Engineer: This site on a HugZ family protein mixes greasy helical side chains with polar groups and acidic residues. How does an antibody Fv cover the first while satisfying the others?

The target is MENTVAKTDTGDDFSSVQSQLAGLLSSRQSLVFSTCDAQGLSELGVAPFVYDEGDFAVLLSNLAPHTQHLLHSPHIQVMLLEDEAETRQPYARVRMSVSCAAQRLARSEARSDAVFELMQARFGSIVPLLRDLDDFHVFILTPKYGRFIAGFGKAYRLEGVSVVEHLRG

The starting Fv is VH: QVQLQESGPGLVKPSQTLSLTCTVSAYSTDILDAWNWIRQHPGKGLEWIGYILQRGKTRYNPSLKSRVTISRDTSKNQFSLKLSSVTAADTAVYYCARLTAQLYFSSWGQGTTLTVSS VL: DIQMTQSPSSLSASVGDRVTITCRASQNINKFVAWYQQKPGKVPKPLIYSASNLQSGVPSRFSGSGSGTDFTLTISSLQPEDVATYFCHQTYSLPFTFGAGTKLELK

In silico complex, binder last:
Amino acid sequence: MENTVAKTDTGDDFSSVQSQLAGLLSSRQSLVFSTCDAQGLSELGVAPFVYDEGDFAVLLSNLAPHTQHLLHSPHIQVMLLEDEAETRQPYARVRMSVSCAAQRLARSEARSDAVFELMQARFGSIVPLLRDLDDFHVFILTPKYGRFIAGFGKAYRLEGVSVVEHLRG
Amino acid sequence: QVQLQESGPGLVKPSQTLSLTCTVSAYSTDILDAWNWIRQHPGKGLEWIGYILQRGKTRYNPSLKSRVTISRDTSKNQFSLKLSSVTAADTAVYYCARLTAQLYFSSWGQGTTLTVSS
Amino acid sequence: DIQMTQSPSSLSASVGDRVTITCRASQNINKFVAWYQQKPGKVPKPLIYSASNLQSGVPSRFSGSGSGTDFTLTISSLQPEDVATYFCHQTYSLPFTFGAGTKLELK
Repeated sequence: MENTVAKTDTGDDFSSVQSQLAGLLSSRQSLVFSTCDAQGLSELGVAPFVYDEGDFAVLLSNLAPHTQHLLHSPHIQVMLLEDEAETRQPYARVRMSVSCAAQRLARSEARSDAVFELMQARFGSIVPLLRDLDDFHVFILTPKYGRFIAGFGKAYRLEGVSVVEHLRG
Repeated sequence: QVQLQESGPGLVKPSQTLSLTCTVSAYSTDILDAWNWIRQHPGKGLEWIGYILQRGKTRYNPSLKSRVTISRDTSKNQFSLKLSSVTAADTAVYYCARLTAQLYFSSWGQGTTLTVSS
Repeated sequence: DIQMTQSPSSLSASVGDRVTITCRASQNINKFVAWYQQKPGKVPKPLIYSASNLQSGVPSRFSGSGSGTDFTLTISSLQPEDVATYFCHQTYSLPFTFGAGTKLELK
């Protein structure tokens, strides 16, 4: 009976893959990101981050070119990946890419305070120092859609950071 | 290599204001550098007094904040400590020190002894 | 304020001994501890930052370990020039605070 109603990937358990993605999120301290200028040229950057309320949060200086891109076009691609030393096969390196909407928080917002506290727990007193450099602001990067590569032939589509579909090529 | 040197009086009377200056021999432009005052009481450990950032923001130890002012003179590569209303409890060796983004005191001055005595 | 409890307060050891000094923080401070060496009449010198990173020019017999609340400075084989007072220092939050020090002497 259950053979005729196949347990397909759509009804099946992504909990193992979701746990792998959660492990990647919890083990990384920085993310790689890209922004684009008005001509479509990319800028890559690296930022320490925290994951809070379903969002990535980073501190960026308004003086950096990638930050100016975000003020004009609030779209950012974010990547987390396992360390190269832990990667058995480079083509199968565990990684997540997500397209995010970027929003700068006002310093007066309670969420900005909460993010600074989370950042300090991860990174220590460098965070108060950055906070005192008035040009650093919290940016919330809200994941919209992306991919998670859990190994060779193991690619998954993401909605937010949730695994929703195995990509079979 | 950044080098620091403290200067100021060795003796101050109770209730007066202590004023010390730290001269930095090689100017740093790193915006994350913090310029600190730290003191060491006789036979005791170290106590952080406060800092001034490259861009001028200050933070002070809450235990001292009502009496402390740290300021800088960028034209002379100097930063200064003022500690008001001193008592015998303020007798200590005073150090200036550089904190970098790696979060440790990477360079220290030689220290200057301050005695508070009638 | 985060208290840094350092032990022992004093220690005697022979040349060649392995020496261990500990620091306990009153709360989780991640890895944000530095260690300093202070010889009599001299200024403190940095040895270790971020719990385990050896400062340039510091002999490899010095090492640091720990995370969370418990931190250790180790000298793998004591040398005569290592006679000093050693301080830990938390760099997790303001105000910065130091341990009371460990005075290390030769037997």

Analyst: The structures and binding effects here are all computed predictions, not experimental measurements. H: and L: mark the binder's heavy and light chains, and unprefixed residues are the target's. Numbering is sequential along each chain. Each round starts from the reference, the best design so far.

Engineer: H:Lys57 rests against Asp132. Does H:K57Q impair binding?

Analyst: No, predicted binding improves, and this becomes the reference. Glutamine keeps Asp132 and adds Leu133. A shorter, neutral side chain may suit this boundary between acidic and greasy surface.

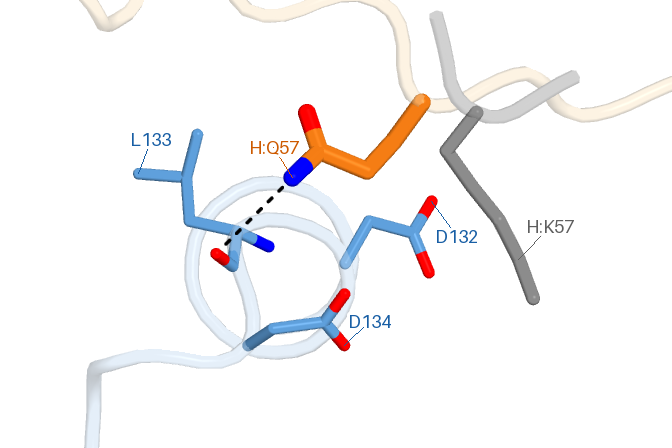
H:K57Q is shown near Asp132, Leu133 and Asp134, with the old side chain gray, the new one orange and target residues blue. The close-ups each come from a single predicted structure, whose polar contacts are dashed; some don't hold up in repeat predictions, and the text doesn't count them.

Engineer: H:Ala34 grazes Leu129, H:Arg55 forms a salt bridge with Asp135, and L:Ser93 brushes Gln120 and Ser125. Is binding better after H:A34Y, H:R55M and L:S93D, or not?

Analyst: It's predicted to be worse, so the reference stays. Tyrosine hydrogen-bonds to the Leu129 backbone and aspartate to Gln120, but the salt bridge goes. H:Leu32 also loses Ile126 and Leu130, and H:Leu53 loses Leu129. These losses probably outweigh the gains, though no single swap can be blamed.

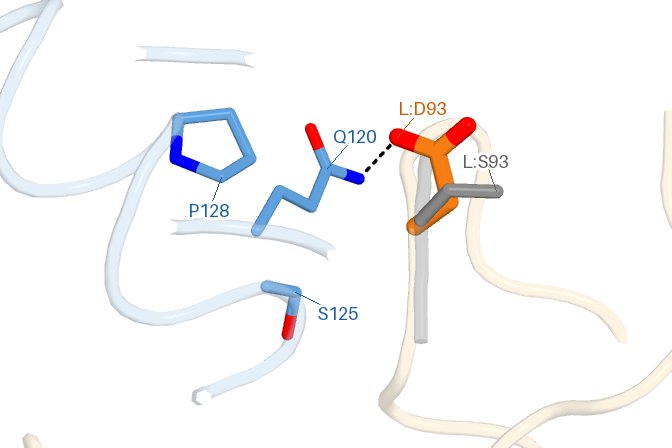
L:S93D is shown with Gln120, Ser125 and Pro128.

Engineer: L:Phe96 lies against Ser125. Does L:F96M reduce binding?

Analyst: Yes, the prediction is reduced binding, and the swap is dropped. Methionine makes no lasting contact, perhaps because a flexible chain cannot replace the ring's broad face.

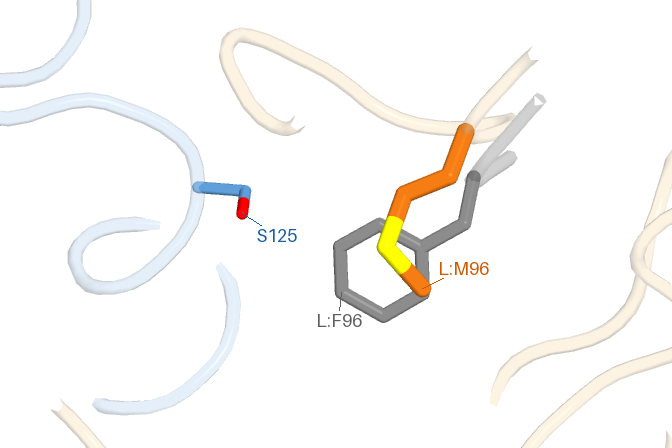
L:F96M is shown with Ser125.

Engineer: H:Leu103 touches Ser125 and Ile126. How do you rate H:L103F?

Analyst: Most likely harmful to modelled binding, so leucine stays. Phenylalanine adds Leu129, but H:Ile31 loses Leu133 and H:Leu32 loses Ile126. The larger ring may displace neighbouring packing.

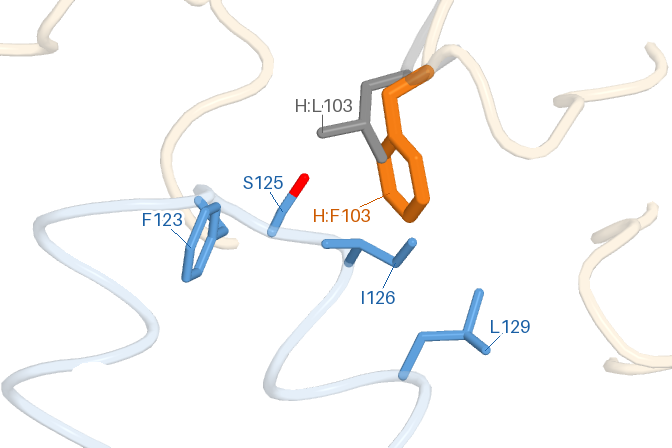
H:L103F is shown with Phe123, Ser125, Ile126 and Leu129.

Engineer: H:Ala101 grazes Ile126, and H:Tyr104 has no stable contact. L:Tyr92 touches Gln120 and Ala121, with backbone hydrogen bonds to Gln120 and Ser125. Does the Fv bind better with H:A101P, H:Y104L and L:Y92F?

Analyst: Yes, better by prediction, and all three enter the reference. Proline still grazes Ile126, leucine stays off the target, and phenylalanine keeps everything except the Gln120 hydrogen bond. The contacts don't explain the gain or single out a swap.

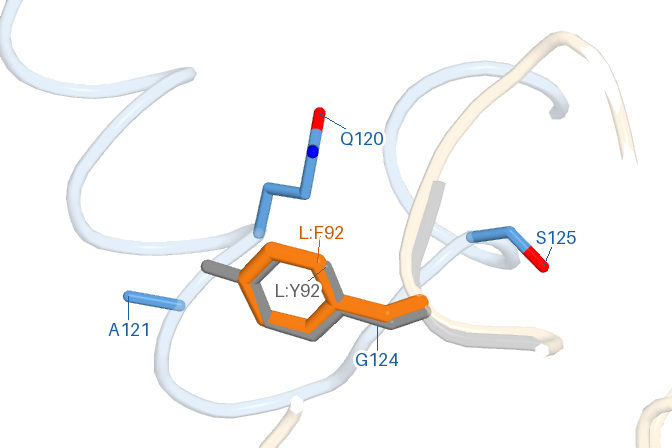
L:Y92F is shown with Gln120, Ala121, Gly124 and Ser125.

Engineer: H:Gln57 sits against Asp132 and Leu133. Does H:Q57R impair binding?

Analyst: Yes, computed binding is impaired, so glutamine stays. Arginine forms salt bridges with Asp132 and Asp134 but gives up Leu133. H:Leu53 loses Leu133 too, and L:Leu94 loses Pro128. Charge pairing apparently fails to repay the lost nonpolar contact.

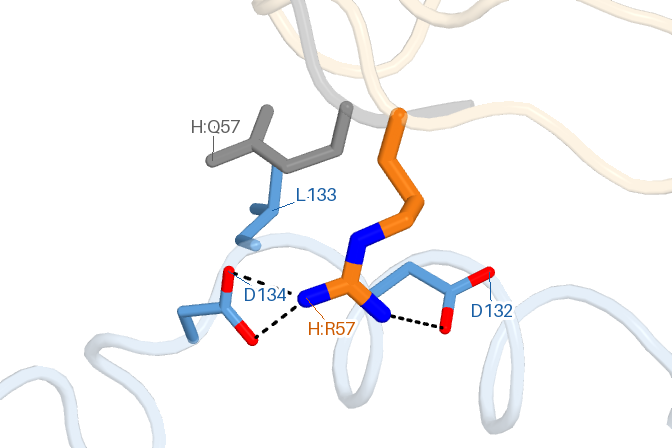
H:Q57R is shown with Asp132, Leu133 and Asp134.

Engineer: H:Leu53 spans Leu129, Asp132 and Leu133. H:Pro101 brushes Ile126, and H:Leu103 rests on it. Is binding better after H:L53G, H:P101L and H:L103R?

Analyst: No, it's expected to be worse, and none is kept. Glycine loses the target, the new leucine only brushes Ile126, and arginine touches Ser125 and Ile126. H:Arg55 gains Leu133, but H:Gln57 stops packing there and H:Tyr51 loses its Asp132 hydrogen bond. Removing a side chain or putting charge beside Ile126 could each be costly.

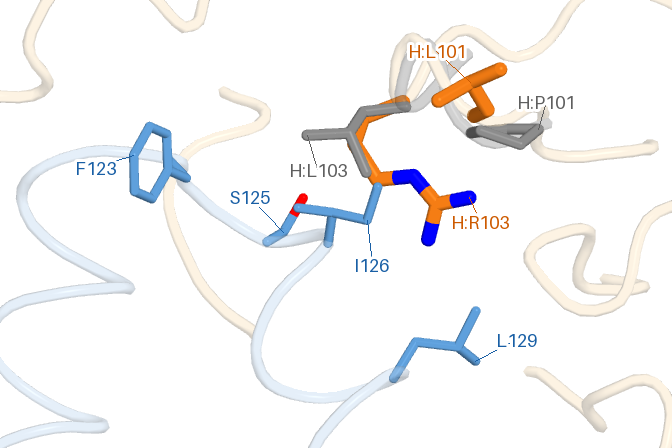
H:L103R and H:P101L are shown with Phe123, Ser125, Ile126 and Leu129.

Engineer: H:Leu99 only just reaches Leu129. Does H:L99F reduce binding?

Analyst: No, it increases predicted binding and joins the reference. The ring settles against Leu129, plausibly filling space that leucine leaves open.

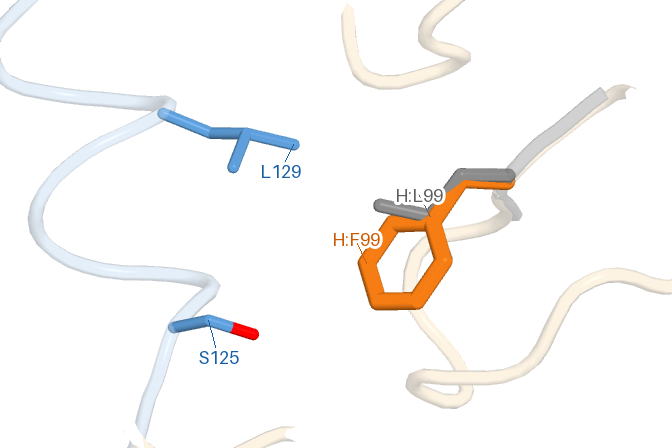
H:L99F is shown with Ser125 and Leu129.

Engineer: L:Ala51 has no lasting contact with the target. Rate L:A51S.

Analyst: Most likely neutral, by prediction, so the reference stands. Serine doesn't engage the target either, which probably explains the indifference.

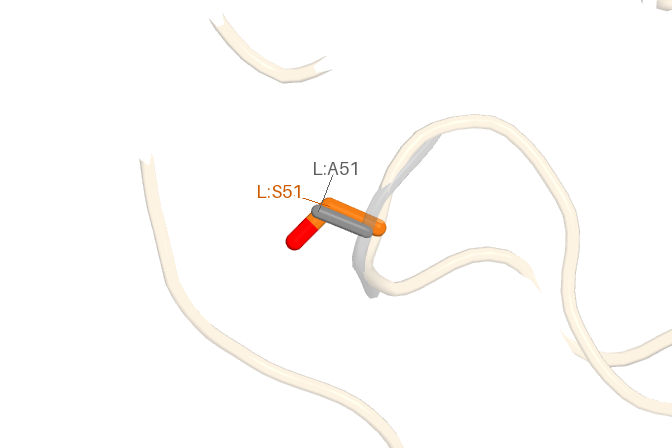
L:A51S is shown with no target residue close enough to draw.

Engineer: H:Leu32 touches Leu130, L:Phe32 covers Arg122, Phe123 and Gly124, and L:Leu94 meets Pro128. Does the Fv bind better with H:L32I, L:F32V and L:L94F?

Analyst: No, modelled binding is far worse, and all are discarded. The new phenylalanine touches Ser125 and Pro128, but valine loses the target, isoleucine merely skims Leu129, Leu130 and Leu133, and H:Ile31 loses Leu133. Thinner packing from both chains is the likely cause, though the swaps aren't separated.

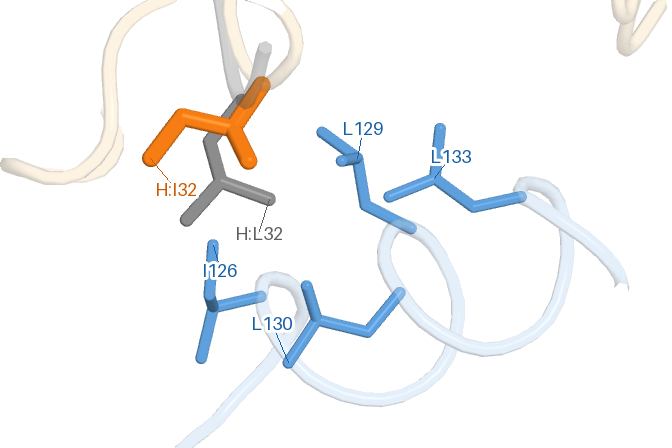
H:L32I is shown with Ile126, Leu129, Leu130 and Leu133.

Engineer: L:Phe92 touches Ala121 and hydrogen-bonds to Ser125, backbone to backbone. Does L:F92I impair binding?

Analyst: No, predicted binding is left about intact, and the reference is unchanged. Isoleucine keeps both contacts and adds a backbone hydrogen bond to Gln120, while H:Phe99 loses Leu129. A position working largely through its backbone may not need a ring.

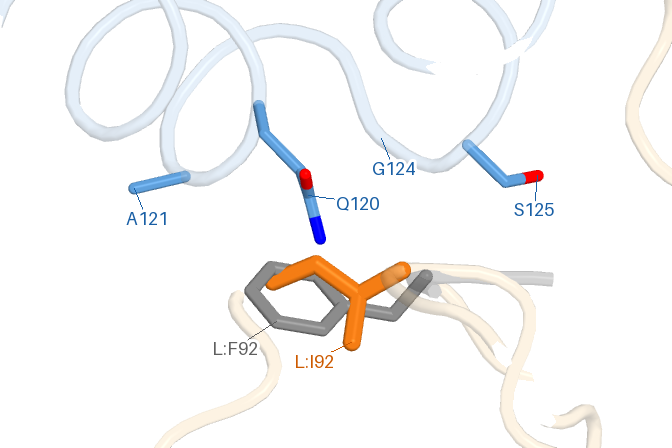
L:F92I is shown with Gln120, Ala121, Gly124 and Ser125.

Engineer: L:Phe32 lies across Arg122, Phe123 and Gly124. Is binding better after L:F32Y, or not?

Analyst: Not better; it's computed to be about the same, so phenylalanine stays. Tyrosine keeps the packing and hydrogen-bonds to the Arg122 backbone. That bond may only repay the cost of taking the hydroxyl out of water.

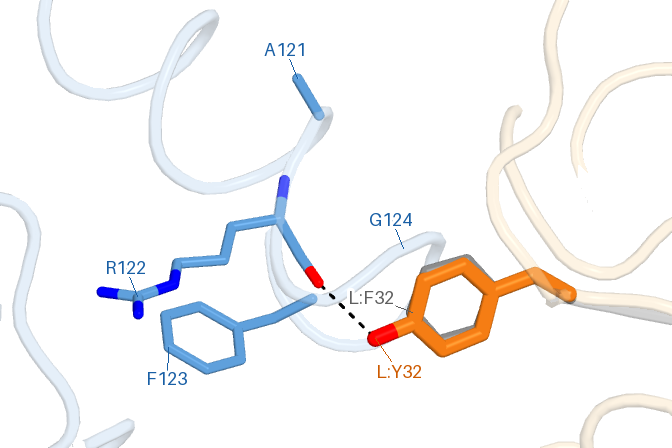
L:F32Y is shown with Ala121, Arg122, Phe123 and Gly124.

Engineer: H:Gln57 touches Asp132 and Leu133 and, in this reference, hydrogen-bonds to the Leu133 backbone. Does H:Q57W reduce binding?

Analyst: Yes, it reduces predicted binding and is dropped. Tryptophan extends to Asp134 but lacks that hydrogen bond. H:Ile31 loses Leu133, and H:Leu53 loses Asp132 and Leu133, suggesting that the bulky ring crowds its neighbours.

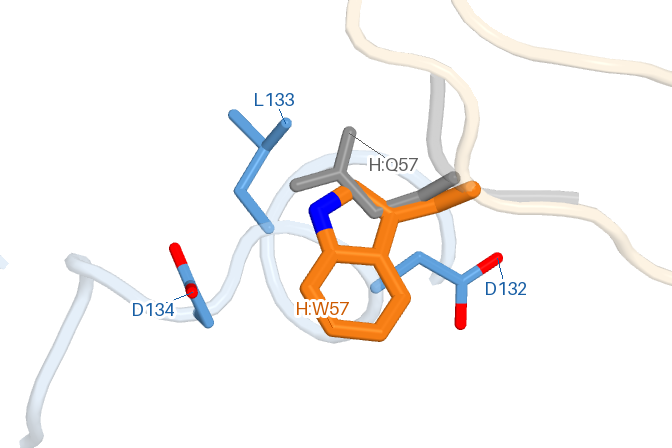
H:Q57W is shown with Asp132, Leu133 and Asp134.

Engineer: H:Leu53 fits against Leu129, Asp132 and Leu133. How do you rate H:L53I?

Analyst: Harmful to expected binding, most likely, so leucine stays. Isoleucine only skims all three. H:Leu32 gains Leu129 and Leu133, but H:Tyr51 loses its Asp132 bond, H:Gln57 its Leu133 packing, and L:Leu94 its Pro128 contact. Branching nearer the backbone probably spoils the reach.

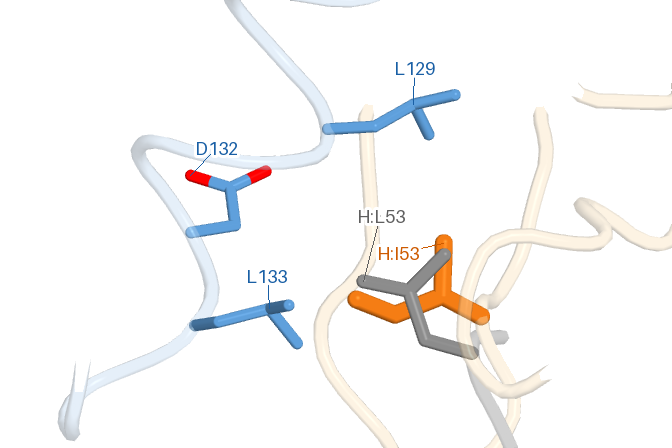
H:L53I is shown with Leu129, Asp132 and Leu133.

Engineer: Which design comes out best?

Analyst: The one carrying H:K57Q, H:L99F, H:A101P, H:Y104L and L:Y92F. It is predicted to bind far better than the start, with a confidently modelled interface.

Its sequence is VH: QVQLQESGPGLVKPSQTLSLTCTVSAYSTDILDAWNWIRQHPGKGLEWIGYILQRGQTRYNPSLKSRVTISRDTSKNQFSLKLSSVTAADTAVYYCARFTPQLLFSSWGQGTTLTVSS VL: DIQMTQSPSSLSASVGDRVTITCRASQNINKFVAWYQQKPGKVPKPLIYSASNLQSGVPSRFSGSGSGTDFTLTISSLQPEDVATYFCHQTFSLPFTFGAGTKLELK

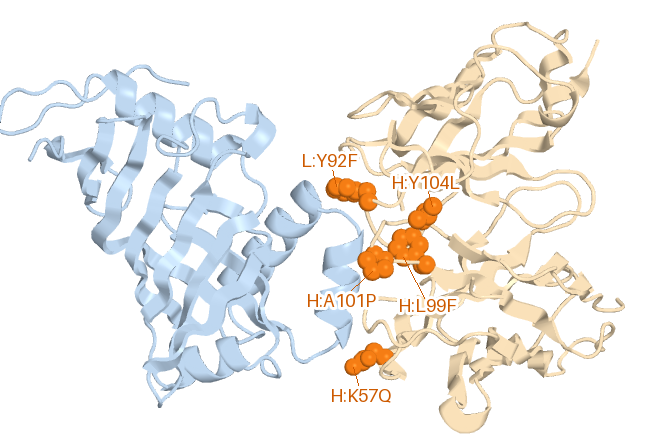
The final complex is shown with the target pale blue, the binder pale orange and the changed side chains as orange spheres.

Engineer: What does this target want from a binder?

Analyst: The predictions favor closely fitted nonpolar side chains along its helical surface: H:Leu103 on Ile126, H:Phe99 and H:Leu53 on Leu129, H:Leu32 on Leu130, H:Ile31 on Leu133, and L:Leu94 on Pro128. At the acidic edge, H:Tyr51 and H:Arg59 meet Asp132 and H:Arg55 meets Asp135, though none is tested alone. Beside them, neutral H:Gln57 is preferred to lysine, arginine or tryptophan.

In the light chain, they favor the L:Phe96 ring on Ser125 and either phenylalanine or tyrosine at L:32. L:Thr91 and L:Phe92 hold Ser125 through backbone hydrogen bonds, and isoleucine also serves at L:92.

They argue against extra bulk at H:57 or H:103, shorter reach at H:53, and new salt bridges or hydrogen bonds that come at the expense of existing packing.